Researcher: A glutamate sits just after a proline on a loop of our target, ribosomal protein uL6 from Salinispora tropica, and a 70-residue minibinder is modelled against it.

The target: MSRIGRKSIPVPTGVDVTIAGQTVTVKGPKGELSHTIAEPITIDRAEDGQLNVARPNDERKAKELHGLSRTLVANMIVGVTEGYRKSLEIAGTGYRVTAKGKDLEFALGFSHPVTVVAPEGITFSVEKPTLFHVAGINKQLVGEVAANIRKIRPPEPYKGKGVKYQGEVIRRKAGKAGKK

The starting binder: QAASAFSLAGLAEMLRRAIEAAREYKRGNEGAYVNVRMAYMYLRRYRAEGGRLSPESRRLLRELRRILRQ

Backbone model:
């Protein structure tokens, strides 16, 4: 198979990379991640120690998969060294979050408290009743978990009450009287 | 070892939490919906990375999907 568009990924000190066929395993200070690269994309290790990701041709699908595969591998390296974190804020009187062991417990106006279970690979932390963090070494998992939590009570359009990402700009509507 | 983000202990814990979330949702605890969604996400990722689910666990996955698609 012809290999073109080779994209190198530097491997920092303290990261151990193993390639077995299409499976890449990355081990670093914060843990270990593994991913199987989708064919027809290939990965190998150059003599200089960098990882090379290549595609078989320049067709659109191959180029898209090549870029995705490179990004996924690069994200694993950052994940096992630095880690990933998403911070979320809560707005609204009476709305809050507390730690419940490894889990989170939310007061968000439902008839019962809402407990969110921490899946494997995710660590929750509560900085204050209106600010909490979702952390882990898997970038996609951190993002998906954070998004799932935001969906419990997304910011409503008038007063902005709900759960949002830290720094997220909420487009708010004026009240009906003000809108006219 | 298996997929990097998954362990046998982690899978067992997520399956247990998935059963609890589905049960709580069916009892009228609307707040459990997020955990149904979380469990579905986790199990879908487990399978996508080559993990195998027992027939019982596959039934659970279908039940979670049914709750989320209603």
């Amino acid at each position: 198979m012809s290999r073109i568009g080779r994209k190198s990924i530097p491997v920092p000190t303290g990261v151990d990379v193993t390639i077995a066929g299409q499976t890449v395993t990355v081990k670093g200070p914060k843990g270990e991640l593994s991913h199987t690269i989708a064919e027809p994309i290939t990965i190998d290790r150059a003599e200089d120690g960098q990882l090379n990701v290549a595609r078989p041709n320049d067709e659109r699908k191959a180029k898209e998969l090549h870029g995705l595969s490179r990004t996924l591998v690069a994200n694993m390296i950052v994940g096992v060294t630095e880690g990933y974190r998403k911070s979320l804020e809560i707005a609204g009187t009476g709305y809050r979050v507390t730690a419940k062991g490894k889990d989170l417990e939310f007061a968000l106006g439902f008839s019962h408290p809402v407990t969110v279970v921490a899946p494997e690979g995710i660590t929750f932390s509560v900085e204050k009743p209106t600010l909490f963090h979702v952390a882990g070494i898997n970038k996609q998992l951190v993002g998906e978990v954070a998004a799932n939590i935001r969906k419990i009570r997304p910011p409503e359009p008038y007063k902005g009450k709900g759960v949002k990402y830290q720094g997220e700009v909420i487009r708010r509507k004026a009240g009906k009287a003000g809108k006219k | 070892q298996a997929a990097s983000a998954f362990s046998l202990a982690g899978l067992a814990e997520m399956l247990r939490r998935a059963i609890e979330a589905a049960r709580e949702y069916k009892r009228g605890n609307e707040g459990a919906y997020v955990n149904v969604r979380m469990a579905y996400m986790y199990l879908r990722r487990y399978r996508a990375e080559g993990g195998r689910l027992s027939p019982e666990s596959r039934r659970l996955l279908r039940e979670l999907r049914r709750i989320l698609r209603q």

Modeller: Every structure and outcome here comes from a prediction model, and real binding may differ. Each variant is compared with the incumbent, the best design so far.

Researcher: Binder glycine 10 to asparagine, in the first helix, where the glycine grazes the target's Glu120: help, hindrance or neither?

Modeller: A predicted hindrance. Asn10 lies against Glu120 and hydrogen bonds to it, but the binder's Ser7 loses a bond to that residue. That exchange doesn't fully explain the decline.

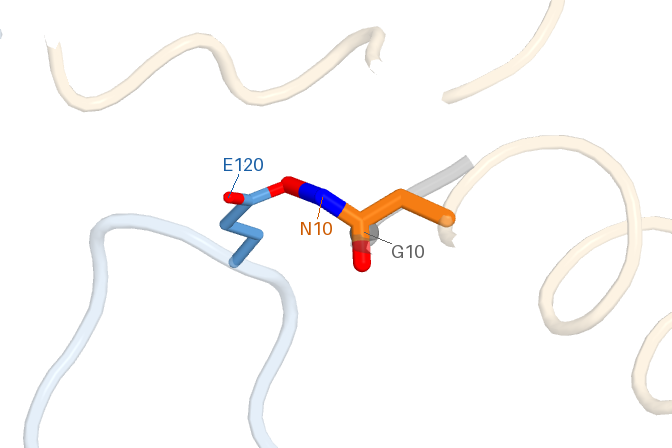
Glycine 10 to asparagine beside Glu120, with the old side chain gray, the new orange and target residues blue. Throughout, dashed lines are the polar contacts of just the one model drawn; only those that persist from model to model count as bonds in the text.

Researcher: In the second helix, Met38 rests on the target's Pro119 and Val145, while Glu49 has no regular partner. What happens with methionine 38 to glutamate plus glutamate 49 to serine?

Modeller: Predicted binding weakens, and the pose changes. Glu38 keeps Pro119 and bonds to the target's Glu120 backbone but loses Val145; Ser49 finds no partner. A charge probably suits that greasy patch poorly, though neither mutation is isolated.

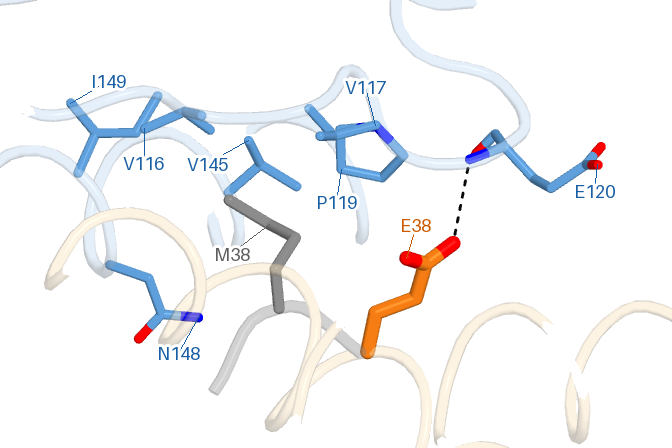
Methionine 38 to glutamate, with target Pro119, Glu120 and Val145.

Researcher: Binder Glu13 makes no lasting contact. Does glutamate 13 to valine give a better binder?

Modeller: Yes, as modelled, and it becomes the incumbent. Val13 and the binder's Met14 settle against the target's Glu120, although Ser7 loses its bonds there and Arg17 its salt bridge to target Asp103. Removing a negative charge near Glu120 may be what helps.

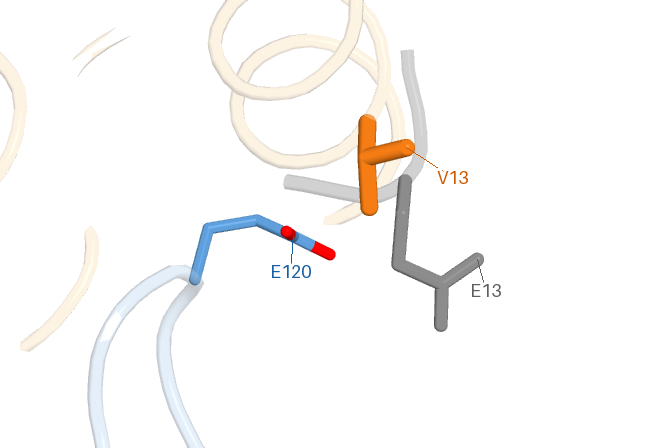
Glutamate 13 to valine, with target Glu120.

Researcher: Binder Arg37 lies against the target's Asn148 and Lys151, hydrogen bonding to the asparagine's side chain and backbone. True or false: arginine 37 to phenylalanine changes little.

Modeller: False; predicted binding deteriorates sharply, and the model cannot place the binder reliably. A rigid ring unable to form those bonds is presumably a poor match for these polar partners.

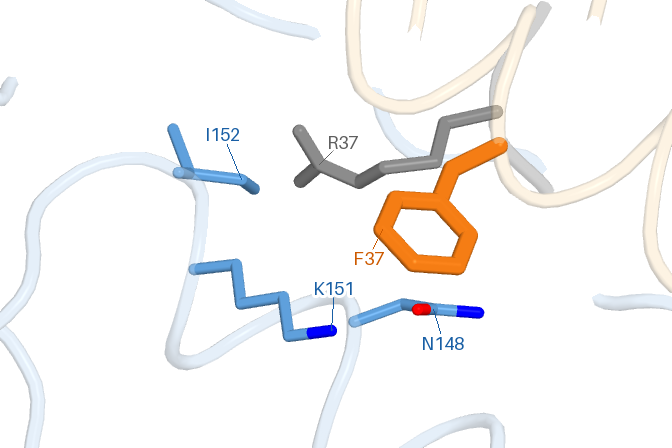
Arginine 37 to phenylalanine, with target Asn148, Lys151 and Ile152.

Researcher: Binder Gly10 skims the target's Glu120, and Val13 leans on it. Your verdict on glycine 10 to glutamate with valine 13 to arginine?

Modeller: A predicted help, and both are carried forward. Arg13 forms a salt bridge with Glu120, while Glu10 bonds to its backbone despite the like charges. The binder's Phe6 and Glu30 also reach target Leu141 and Phe110, respectively. Neither mutation can take the credit alone.

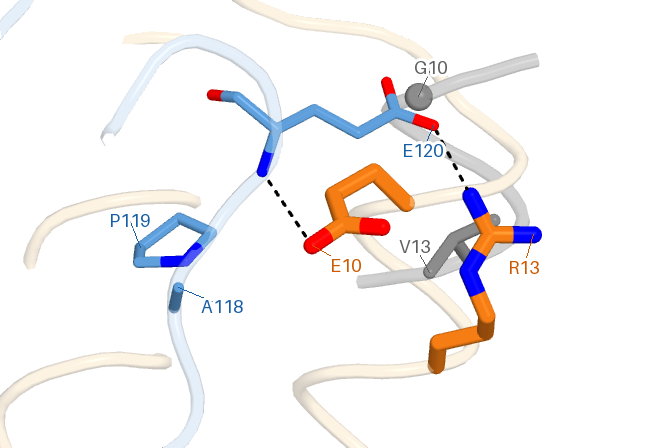
Glycine 10 to glutamate and valine 13 to arginine, with target Ala118, Pro119 and Glu120.

Researcher: Binder Tyr42 initially bonded to the target's Glu120 but now has no steady partner. What follows from tyrosine 42 to phenylalanine?

Modeller: Expected binding is roughly unchanged, so the incumbent stays. Phe42 is equally unengaged, suggesting the hydroxyl is dispensable here.

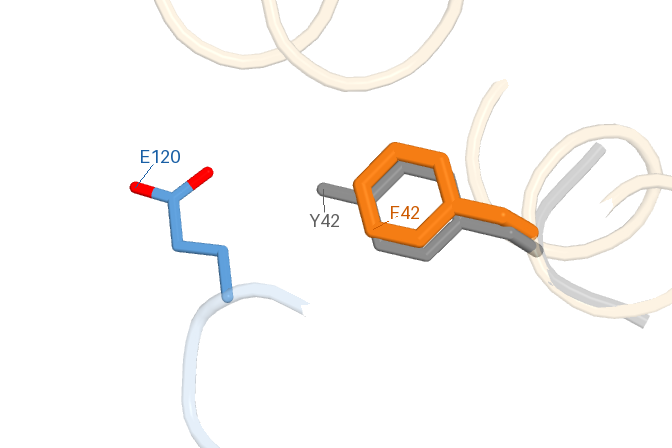
Tyrosine 42 to phenylalanine, with target Glu120.

Researcher: Binder Met38 now touches the target's Val145 and Asn148. Does methionine 38 to isoleucine beat the incumbent?

Modeller: No, they are predicted to be on par. Ile38 keeps Asn148 and trades Val145 for Pro119, so another sizeable hydrophobic side chain apparently serves.

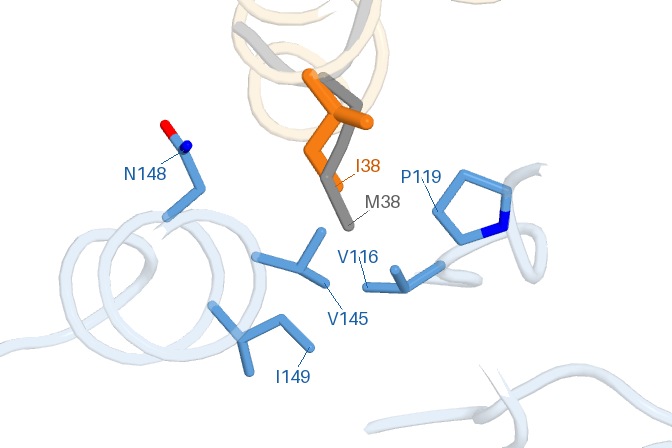
Methionine 38 to isoleucine, with target Pro119, Val145 and Asn148.

Researcher: Binder Gly31 brushes the target's Phe110, Val114 and Ile152. True or false: glycine 31 to lysine makes little difference.

Modeller: False; modelled binding falls steeply. Lys31 presses on Val114, the pose shifts, and the binder's Glu30 loses Phe110. The helix probably passes too close to this hydrophobic surface for a long, charged side chain.

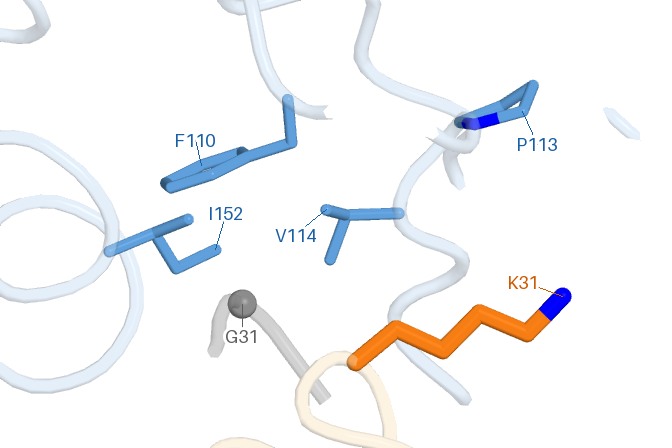
Glycine 31 to lysine, with target Phe110, Val114 and Ile152.

Researcher: Binder Arg45 hydrogen bonds to the target's Gln140 and lies against Glu144. Is arginine 45 to phenylalanine a help, a hindrance or neither?

Modeller: A predicted help, giving a new incumbent. Phe45 covers Gln140, Leu141 and Glu144, and the binder's Met38 regains target Pro119. Shielding the leucine and its neighbours' carbon stems plausibly outweighs the lost polar contacts, which include Arg13's salt bridge.

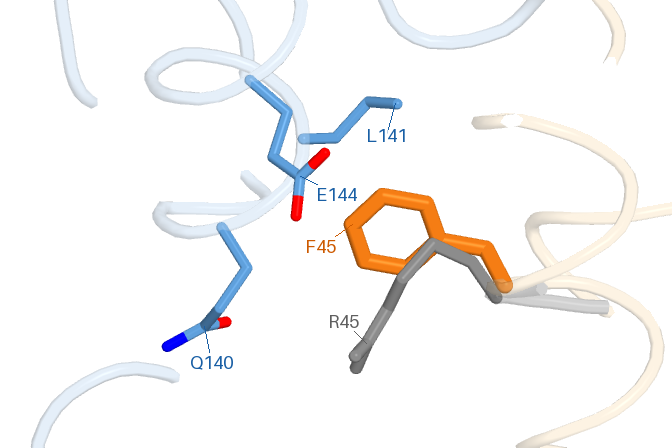
Arginine 45 to phenylalanine, with target Gln140, Leu141 and Glu144.

Researcher: Binder Arg13 now bonds to the backbone of target Ala118. What happens with arginine 13 to leucine?

Modeller: Very little, by prediction. Leu13 makes no stable contact, so that bond seems to contribute little.

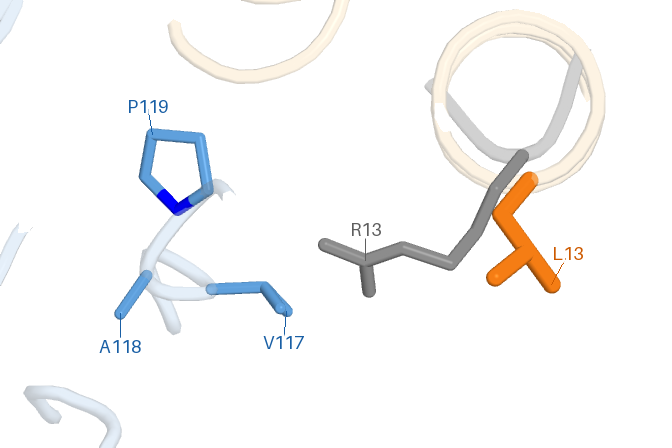
Arginine 13 to leucine, with target Val117, Ala118 and Pro119.

Researcher: Binder Glu30 rests on the target's Phe110, while Arg37 contacts Lys151 and Asn148, bonding to the latter's backbone. Is glutamate 30 to lysine with arginine 37 to glutamate an improvement?

Modeller: No, computed binding is comparable. Lys30 still rests on Phe110, presumably through its carbon chain. Glu37 gives up Asn148 but forms a salt bridge with Lys151, which may compensate.

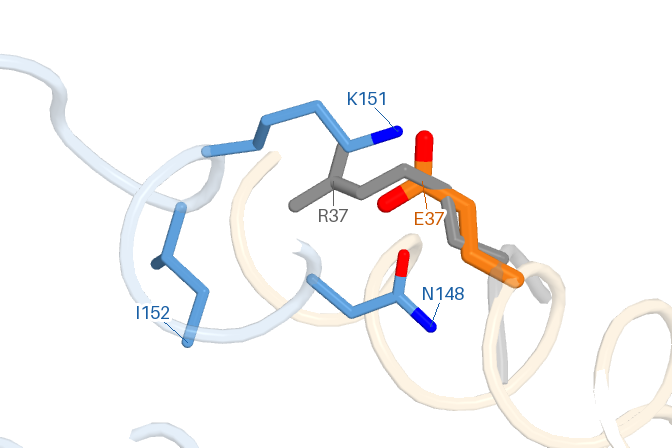
Arginine 37 to glutamate, with target Asn148, Lys151 and Ile152.

Researcher: Binder Glu24, in the first helix, has no consistent contact. True or false: glutamate 24 to glutamine hardly matters.

Modeller: True, as predicted. Gln24 has none either, so the charge looks unimportant.

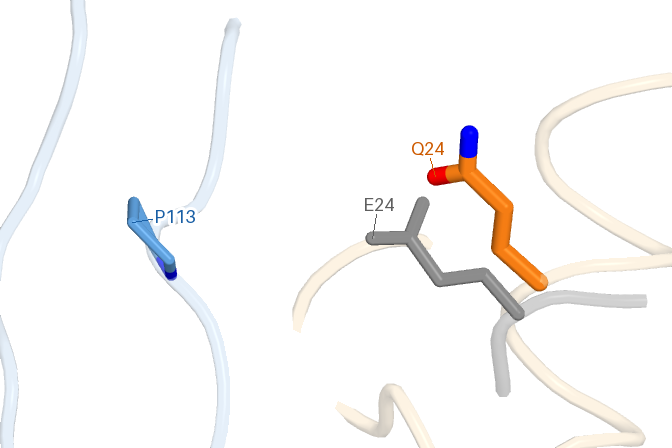
Glutamate 24 to glutamine, with target Pro113.

Researcher: In the binder's opening loop, Ala2 grazes the target's Thr25 and Ser34, and Ala5 grazes Glu120. Do alanine 2 to serine and alanine 5 to glutamine help or hinder?

Modeller: Neither, in the model. Ser2 only skims the target, while Gln5 meets target Leu33 and bonds to Asn138 and the Ser34 backbone. Why these additions bring no gain is unclear.

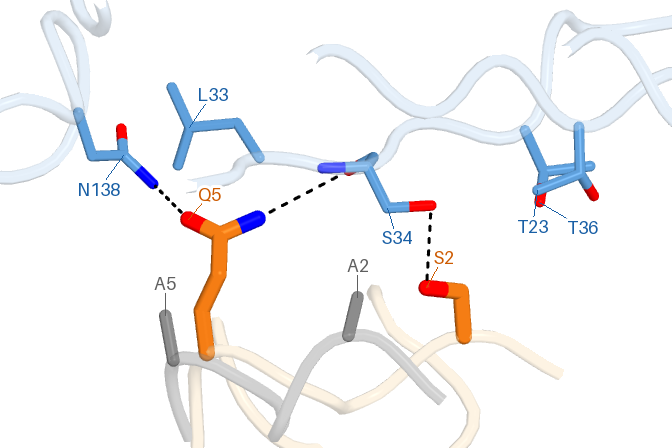
Alanine 2 to serine and alanine 5 to glutamine, the old binder overlaid on the new pose, with target Leu33, Ser34 and Asn138.

Researcher: Binder Glu10 bonds to the target's Glu120 backbone, and Met38 spans Pro119, Val145 and Asn148. What about glutamate 10 to arginine with methionine 38 to isoleucine?

Modeller: Predicted binding gets much weaker. Arg10 touches Glu120 without forming a salt bridge, bonding instead to the target's Ala118 backbone, and Ile38 loses Val145. Isoleucine's earlier neutrality casts suspicion on the arginine, but that was a different incumbent, so the blame is uncertain.

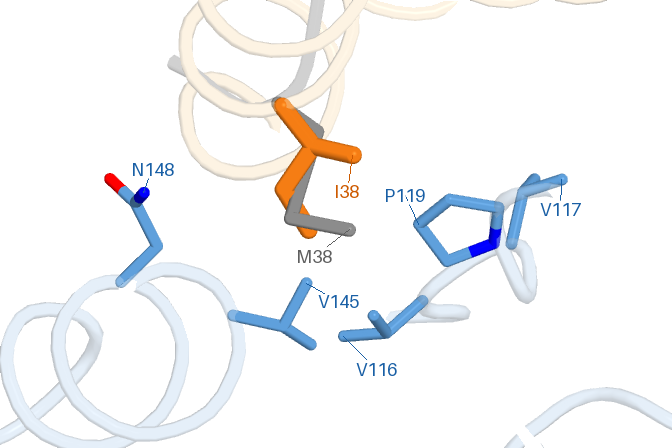
Methionine 38 to isoleucine, with target Pro119, Val145 and Asn148.

Researcher: Binder Ala5 only just reaches the target's Glu120. Does alanine 5 to arginine make a better binder?

Modeller: No, the predictions put them level. Arg5 finds no lasting partner, so its charge apparently goes unused.

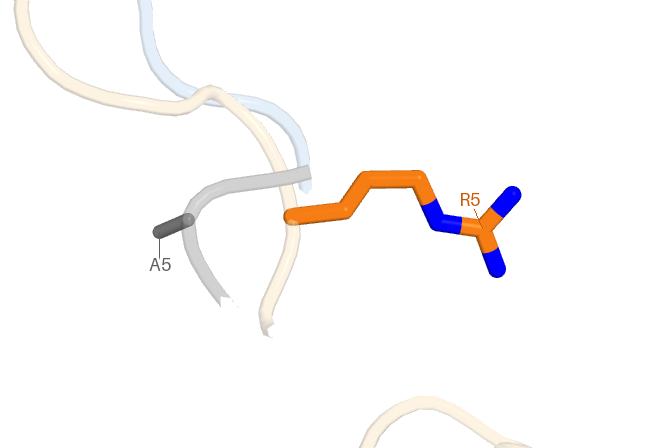
Alanine 5 to arginine, with no target residue near enough to draw.

Researcher: Binder Met38 still covers the target's Pro119, Val145 and Asn148. True or false: methionine 38 to alanine has little effect.

Modeller: False; expected binding drops heavily. Ala38 loses all three and merely brushes target Leu141, probably leaving a gap in the middle of the interface.

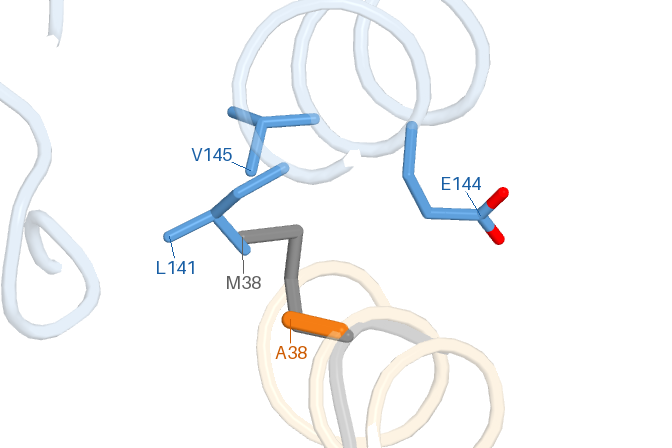
Methionine 38 to alanine, the old binder overlaid on the new pose, with target Leu141, Glu144 and Val145.

Researcher: Which design comes out best?

Modeller: The one carrying Glu10, Arg13 and Phe45. Its interface is confidently modelled, and its predicted binding is far better than the starting binder's.

Its sequence: QAASAFSLAELARMLRRAIEAAREYKRGNEGAYVNVRMAYMYLRFYRAEGGRLSPESRRLLRELRRILRQ

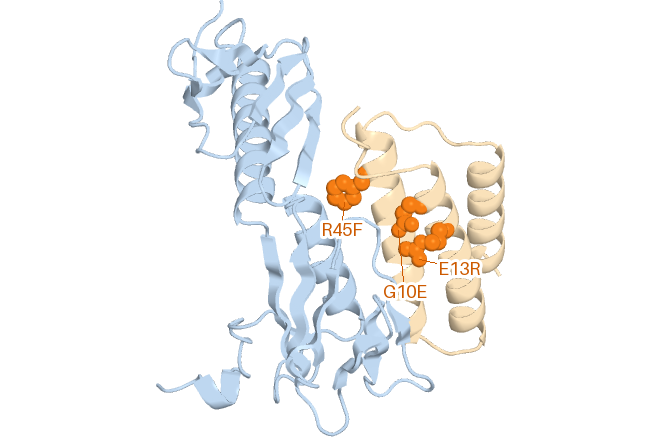
The final complex, target pale blue and binder pale orange, with side chains that differ from the start as orange spheres.

Researcher: What does this target want from a binder?

Modeller: The predictions favor a hydrophobic face on the binder's second helix: Val34 on target Val116 and Ile152, Met38 on Pro119 and Val145, Met41 on Leu141 and Val145, and Phe45 over Leu141. Position 38 seems to need nonpolar bulk, preferably methionine, and position 31 is best left as glycine.

Around that face, they favor a polar side chain at 37 for the target's Asn148 or Lys151, and the final design also bonds Asn35 to the target's Thr115 backbone and pairs Arg44 with Glu144. Near target Glu120, they favor Glu10 in combination with arginine or leucine at 13. They disfavor phenylalanine at 37, lysine at 31, alanine at 38, asparagine at 10, glutamate at 13 and, less certainly, glutamate at 38 and arginine at 10.